User: The target is an immunity repressor from Caudoviricetes: MHETLISVMQRNNEVPQPWHKAMLKQGLTNPRTGEPSYNALAKEAGLHTTTVVRLITGRADPRLVERQTLERVAEALSVPLKKVTEWLGESWDATAPPYTPPTGSEVLTSRQRKVLDDLIRTFISDVKYGPGNEESNPRLT

The starting design is an 85-residue minibinder: SKESRERVRRVEKRLAELKASIDAAIANPKSPAQRERLKEVNVTFYVIKDQVLEDVGKDPDGYTEALEQKALADLEKAEKALEAA

Predicted complex (target, then binder):
């Protein structure tokens, strides 16, 4: 008896928890294997499959993921948006307001503001490109 | 059909071989930059595998030569990306 296609493919392609359980609960599965399907989730959320796979397995930085993408995934899984952001292990809350400077920052000089702006841009660059990005990045001068 | 099932077996073998190579490379990355490139290859692998699973799931006896050729072409691109990583 030959090993089924289902058994072989399952060994090498499991959707990680907690996504696995949530997708099963919503029936977002391959009908033949009964296992969660990235294509099924992508279709339900109105997203490209690459977007979904990158979010779940590629460890996309959730701070760079568009809010609408997170909302569509949450809706497709029938879970609160906050739960999706928690599953991504992010340090930032997608429902939080944008960063604003602390109260009192209006007293800063132009030079002090430039230093802060440069530092903030450095952190943003680190998030987008990582410390290992080489000089080929067009935003680095 | 017999031909369809053999096409599926060939694609499965290529998927398993590519995943093993990706896993080996990720286990010993040459640099943090290479690790990031390997993560993108791994994303590509899962996209290809999920598409194959969907296509087989429709009708495993109807996995056409066109579907096999598409999967093999996608796998070849991913293999080259792994080599270049």
């Amino acid at each position: 008896m030959h090993e089924t296609l289902i058994s072989v493919m399952q060994r090498n392609n499991e959707v990680p928890q907690p996504w696995h359980k949530a997708m099963l609960k919503q029936g977002l599965t391959n009908p033949r294997t009964g296992e969660p399907s990235y294509n099924a989730l992508a279709k339900e959320a109105g997203l490209h499959t690459t977007t979904v796979v990158r979010l779940i397995t590629g460890r996309a930085d959730p701070r760079l993921v568009e809010r609408q993408t997170l909302e569509r995934v949450a809706e497709a899984l029938s879970v609160p948006l906050k739960k999706v952001t928690e599953w991504l292990g992010e340090s930032w809350d997608a429902t939080a307001p944008p960063y604003t400077p602390p109260t009192g920052s209006e007293v800063l000089t132009s030079r002090q503001r430039k230093v802060l702006d440069d530092l903030i841009r450095t952190f943003i660059s680190d998030v987008k490109y990582g410390p290992g990005n080489e000089e080929s990045n067009p935003r680095l001068t | 059909s017999k031909e369809s099932r053999e096409r599926v077996r060939r694609v499965e073998k290529r998927l398993a071989e590519l995943k093993a190579s990706i896993d080996a490379a990720i286990a010993n990355p040459k640099s943090p930059a290479q690790r990031e490139r390997l993560k993108e290859v791994n994303v590509t692998f899962y996209v290809i595998k999920d598409q194959v699973l969907e296509d087989v799931g429709k009708d495993p006896d109807g996995y056409t030569e066109a579907l096999e050729q598409k999967a093999l072409a996608d796998l070849e691109k991913a293999e080259k990306a792994l080599e270049a990583a």

Where do they meet?

Model: The binder's second helix lies against target Tyr38, Asn39, Thr50, Val53 and Arg54, and also reaches Met9 and Asn30. Its first helix touches target Leu5. Every structure and binding outcome here comes from computation rather than experiment.

User: Does phenylalanine in place of the binder's Leu53 improve affinity?

Model: No, predicted affinity drops. Leu53, on the second helix, rests against target Met9 while its backbone hydrogen-bonds to target Asn30. The variant has no reliable placement, perhaps because the ring fits poorly.

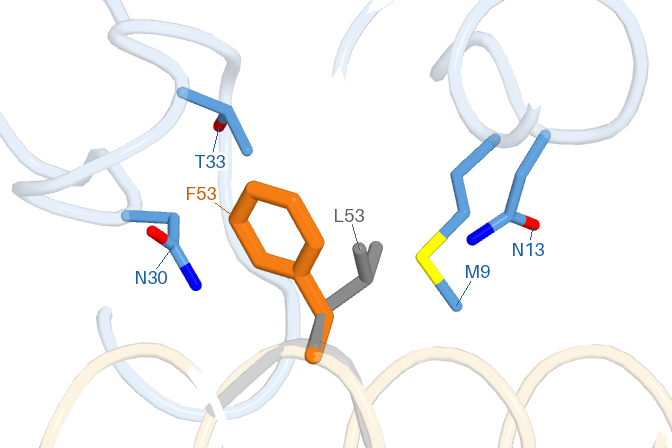
Phenylalanine (orange) in place of Leu53 (gray), overlaid on the starting pose, with target Met9 and Asn30 (blue). The close-ups each come from a single predicted structure, whose polar contacts are dashed; the text follows the consensus of the predictions, so the two can differ.

User: Rate methionine in place of Val43 with proline in place of Asp50: helps, hurts, or neutral?

Model: It hurts predicted binding. Val43 nestles against target Val53 and Arg54, while Asp50 touches target Tyr38 and hydrogen-bonds to Asn39. No dependable complex emerges. Proline may disrupt the second helix, but either mutation could be responsible.

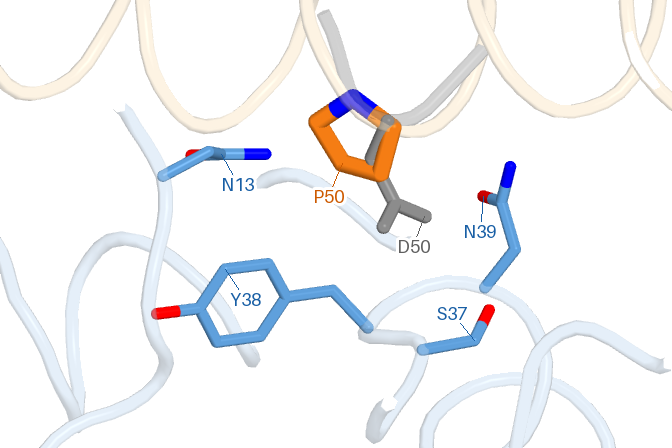
Proline in place of Asp50, overlaid on the starting pose near target Tyr38 and Asn39.

User: Does serine in place of Ala33, with valine in place of Asp50, enhance affinity over the parent sequence, the best so far?

Model: No, predicted affinity is diminished, and the placement is uncertain. Ala33, early in the second helix, has no stable target contact, so the likelier cause is that valine's side chain cannot hydrogen-bond to target Asn39.

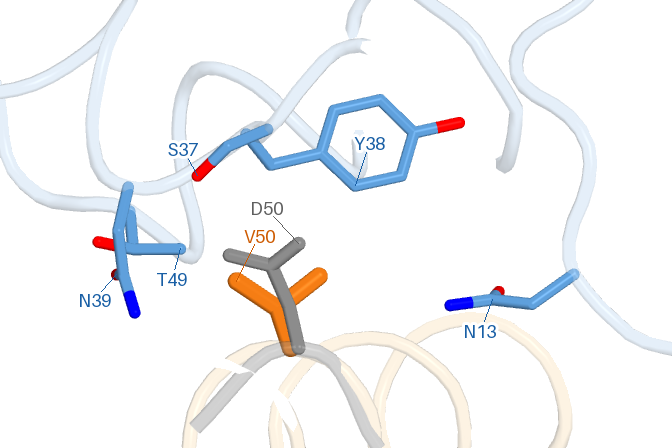
Valine in place of Asp50, overlaid on the parent pose near target Tyr38 and Asn39.

User: What consequence does asparagine in place of Asp50 have?

Model: Predicted binding is about unchanged. Asparagine still touches target Tyr38 and hydrogen-bonds to Asn39, though no longer to its backbone, suggesting the charge is dispensable. Binder Glu54 loses its links to target Asn39 and Lys43, while binder Arg35 and Lys39 reach target Thr95 and Gly58. The mutation is not kept.

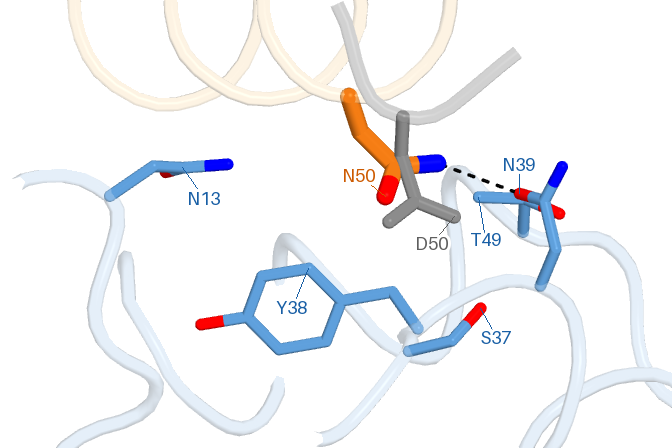
Asparagine in place of Asp50, with target Tyr38 and Asn39.

User: Tell me whether lysine in place of Leu15 improves affinity.

Model: No, predicted affinity is steady. This first-helix leucine only grazes target Met9 and lysine makes no lasting contact, so little seems at stake. Elsewhere, binder Val43 and Lys39 approach target Arg59, and binder Asp50 hydrogen-bonds to target Ser37. The parent sequence stays.

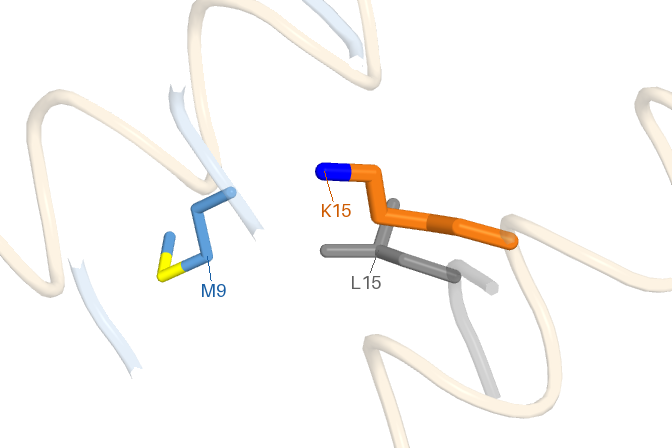
Lysine in place of Leu15, with target Met9.

User: How do you rate glutamine in place of Val43 with asparagine in place of Leu53?

Model: The pair hurts predicted binding, leaving no trustworthy pose. Polar amides may be poor substitutes for the hydrophobic contacts with target Val53 and Met9.

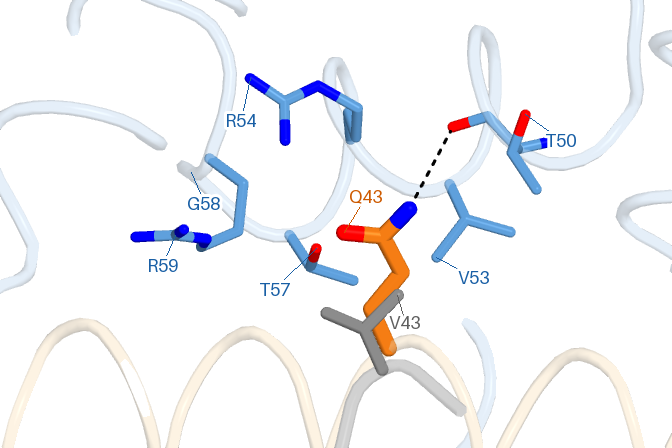
Glutamine in place of Val43, with target Val53 and Arg54.

User: Does tryptophan in place of Val43, with serine in place of Glu54, enhance affinity?

Model: No, computed affinity is diminished, and the design finds no clear position. Tryptophan may crowd target Val53 and Arg54. Serine gives up glutamate's salt bridge to target Lys43 and may be too short to reach Asn39.

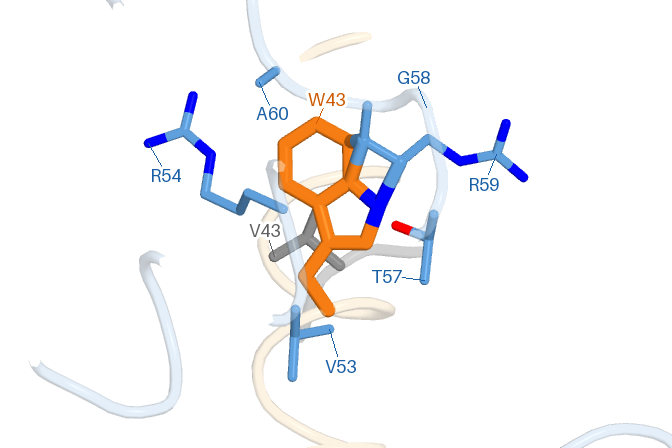
Tryptophan in place of Val43, with target Val53, Arg54 and Arg59.

User: What follows from asparagine in place of Asp50 with glutamine in place of Glu54?

Model: Predicted binding becomes weaker, with no settled pose. Asparagine alone is neutral, which points to the glutamine or to removing both charges together. Glutamine cannot form the salt bridge with target Lys43.

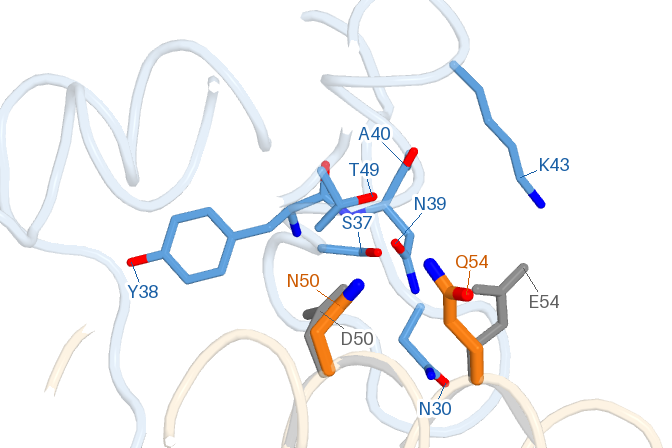
Asparagine in place of Asp50 and glutamine in place of Glu54, overlaid on the parent pose near target Asn39 and Lys43.

User: Does aspartate in place of Val43 improve affinity?

Model: No, predicted affinity drops, and the placement is unreliable. Although target Arg54 is nearby, burying a charge where valine meets target Val53 is probably costly.

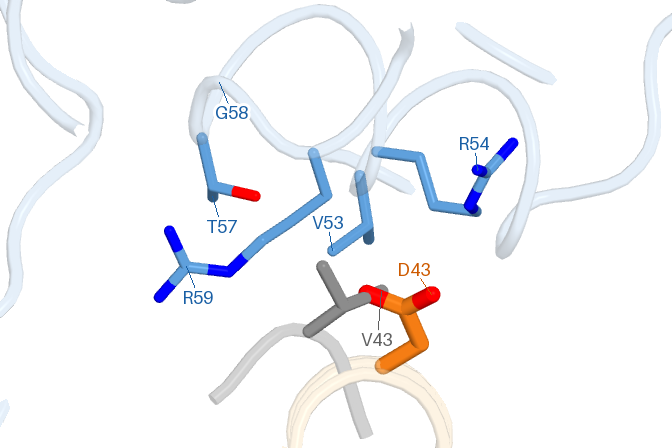
Aspartate in place of Val43, with target Val53 and Arg54.

User: Rate asparagine in place of Val47 with glutamine in place of Lys49.

Model: They hurt modelled binding. Val47 sits against target Thr50 and Val53, while Lys49 touches target Met9 and Asn13 and hydrogen-bonds to the Asn12 backbone. The variant yields no convincing complex, and either mutation could be the cause.

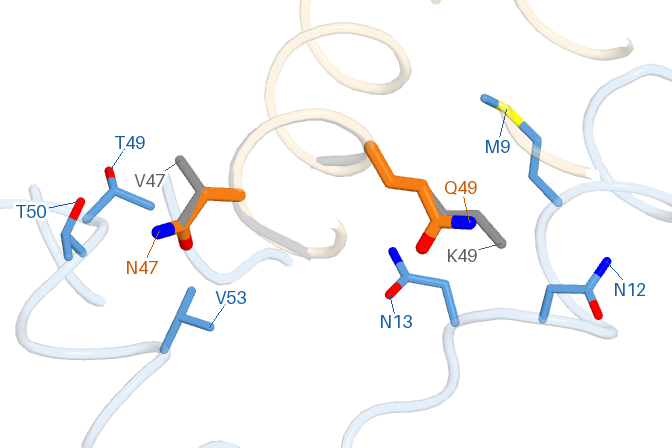
Asparagine in place of Val47 and glutamine in place of Lys49, overlaid on the parent pose near target Asn12, Thr50 and Val53.

User: Does tryptophan in place of Glu12, with phenylalanine in place of Val43, enhance affinity?

Model: No, expected affinity is diminished, and the pose is doubtful. Glu12, on the first helix, touches target Leu5. A ring at binder position 43 may be too bulky beside target Val53, but its effect is not isolated.

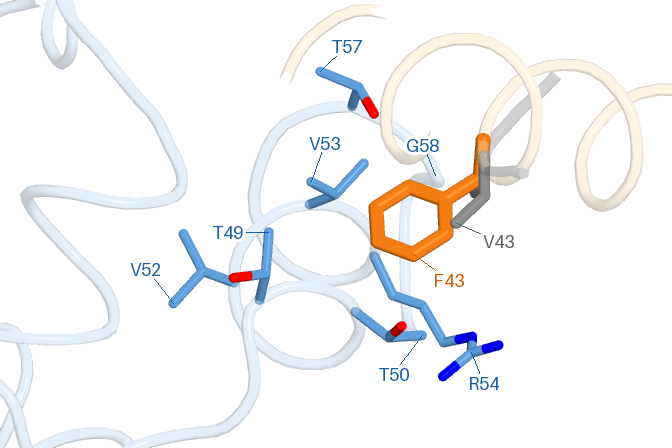
Phenylalanine in place of Val43, overlaid on the parent pose near target Val53 and Arg54.

User: What happens with phenylalanine in place of Glu40 and lysine in place of Leu53?

Model: Predicted binding becomes weaker, with no reliable arrangement. Losing glutamate's salt bridge to target Arg54 and bringing a charge toward target Met9 could each contribute.

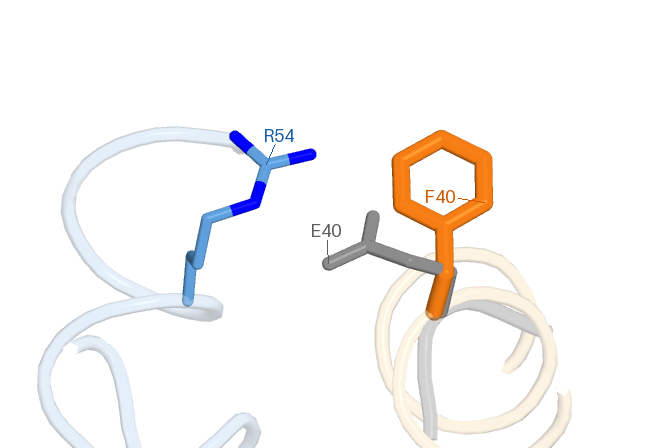
Phenylalanine in place of Glu40, overlaid on the parent pose near target Arg54.

User: Tell me whether serine in place of Asp50 with asparagine in place of Gln51 improves affinity.

Model: Yes, predicted affinity improves, and this becomes the parent sequence. Serine retains the hydrogen bonding to target Asn39, though not the Tyr38 contact. Where Gln51 only brushes Asn39, asparagine hydrogen-bonds to it through backbone and side chain. Binder Glu54 loses its salt bridge. The shorter polar pair may fit better, but neither mutation can be credited alone.

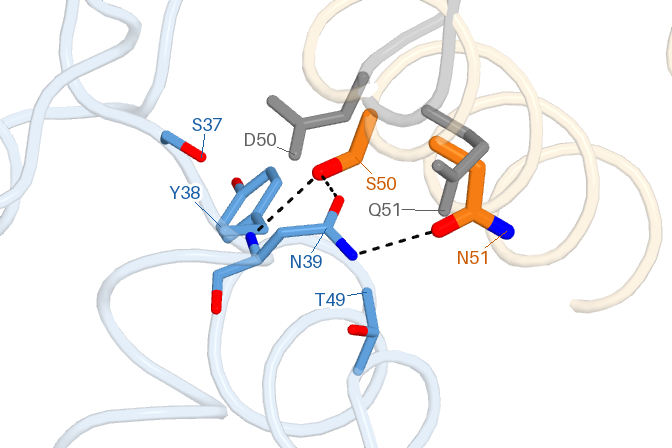
Serine in place of Asp50 and asparagine in place of Gln51, with target Tyr38 and Asn39.

User: Does leucine in place of Gly57 help, hurt, or do neither?

Model: It hurts predicted binding. Glycine, late in the second helix, skims the target loop from Asn30 to Arg32. Leucine gains contact with target Ile6 and Asn30, but binder Ser50 and Asn51 lose hydrogen bonds to target Asn39, suggesting that the bulk shifts the helix.

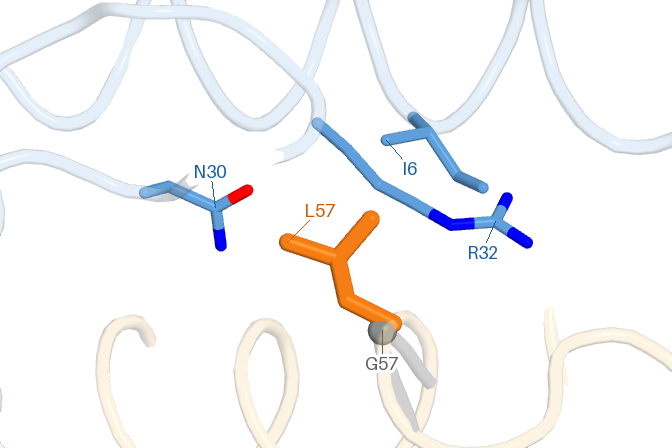
Leucine in place of Gly57, with the old binder overlaid on the new pose near target Ile6, Asn30 and Arg32.

User: Does methionine in place of Ser50 enhance affinity?

Model: No, predicted affinity is greatly diminished, and no credible pose remains. Methionine probably cannot fit beside target Asn39 or replace serine's hydrogen bonding.

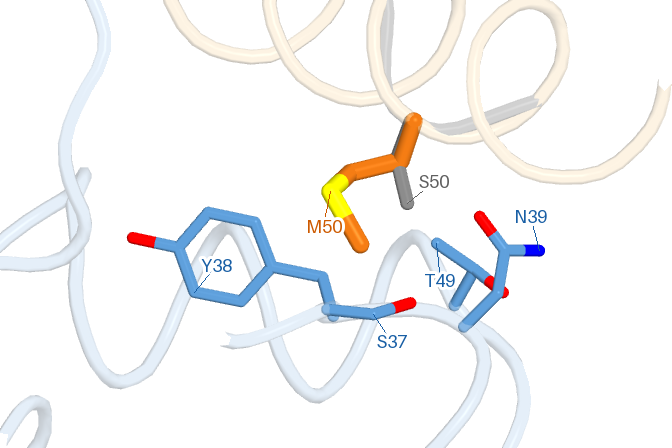
Methionine in place of Ser50, overlaid on the parent pose near target Tyr38 and Asn39.

User: What consequence does leucine in place of Tyr46 have?

Model: Predicted binding becomes much stronger, and the mutation is kept. Midway along the second helix, tyrosine leans on target Thr57, whereas leucine meets target Val53. Binder Glu36 gains a salt bridge to target Arg59, which binder Lys39 also touches. The smaller hydrophobic side chain may let the helix seat better.

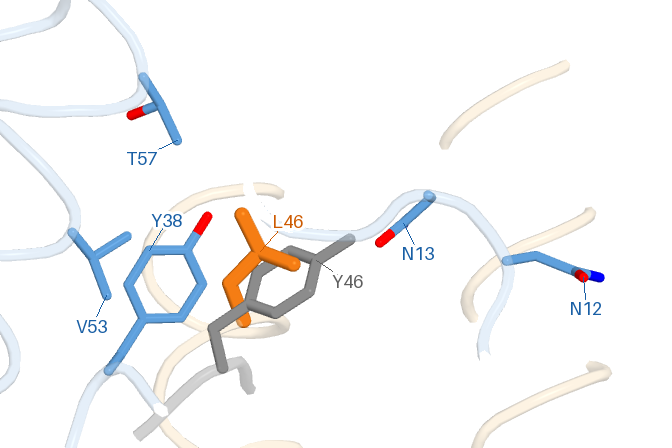
Leucine in place of Tyr46, with target Tyr38, Val53 and Thr57.

User: Does tryptophan in place of Val56 improve affinity?

Model: No, predicted affinity is steady. Valine touches target Arg32, and tryptophan adds a backbone hydrogen bond there while reaching target His2, Leu5 and Ile6. Binder Glu54 loses its hydrogen bond to target Asn39, possibly offsetting the gain. The parent sequence stays.

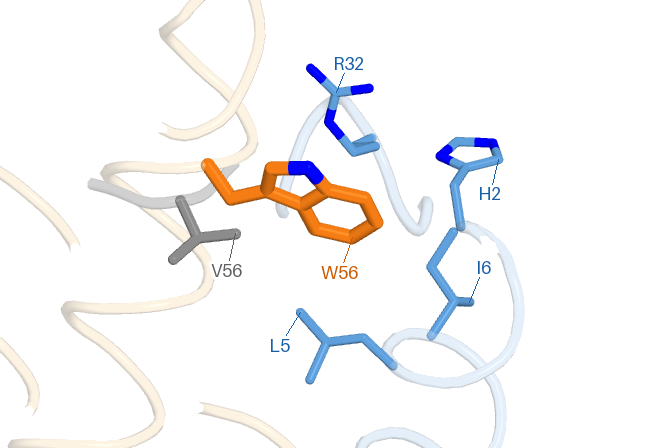
Tryptophan in place of Val56, with target His2, Leu5, Ile6 and Arg32.

User: Rate leucine in place of Lys39.

Model: It helps predicted binding and is kept. Lysine hydrogen-bonds to the backbone of target Thr95 but lies against the likewise positive Arg59. Leucine gives up that bond and keeps the Arg59 contact, plausibly relieving repulsion. Binder Leu46 also gains contact with target Tyr38.

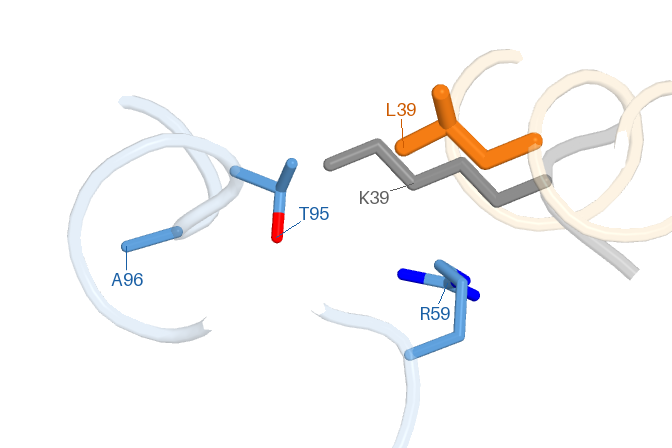
Leucine in place of Lys39, with target Arg59, Thr95 and Ala96.

User: Which design is best overall?

Model: The one carrying Leu39, Leu46, Ser50 and Asn51, predicted to bind far better than the start: SKESRERVRRVEKRLAELKASIDAAIANPKSPAQRERLLEVNVTFLVIKSNVLEDVGKDPDGYTEALEQKALADLEKAEKALEAA

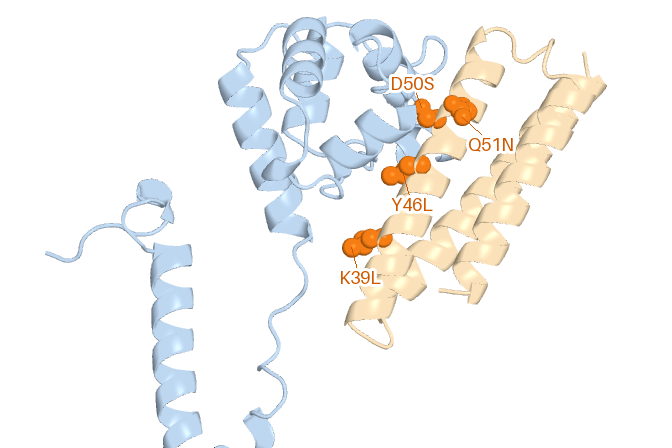
The final complex, with the target pale blue, the binder pale orange and the side chains that differ from the start as orange spheres.

User: What does this target want from a binder?

Model: The predictions favor a second helix with compact hydrophobic side chains, Val43, Leu46 and Val47, around target Val53. Beside them, they favor small polar residues, Ser50 and Asn51, hydrogen-bonding to target Asn39 along with binder Glu54. Near target Arg54 and Arg59, they favor acidic partners, Glu36 and Glu40, and an uncharged Leu39. In the final model, binder Lys49 also pairs with target Glu14, and binder Leu53 keeps its backbone bond to target Asn30.

They disfavor aspartate at binder position 43, methionine at 50, phenylalanine at 53 and leucine at 57. Large residues at 43 also fare poorly, though only paired mutations support that. Extra contact near the helix's end brings no predicted gain in the designs where hydrogen bonding to target Asn39 suffers.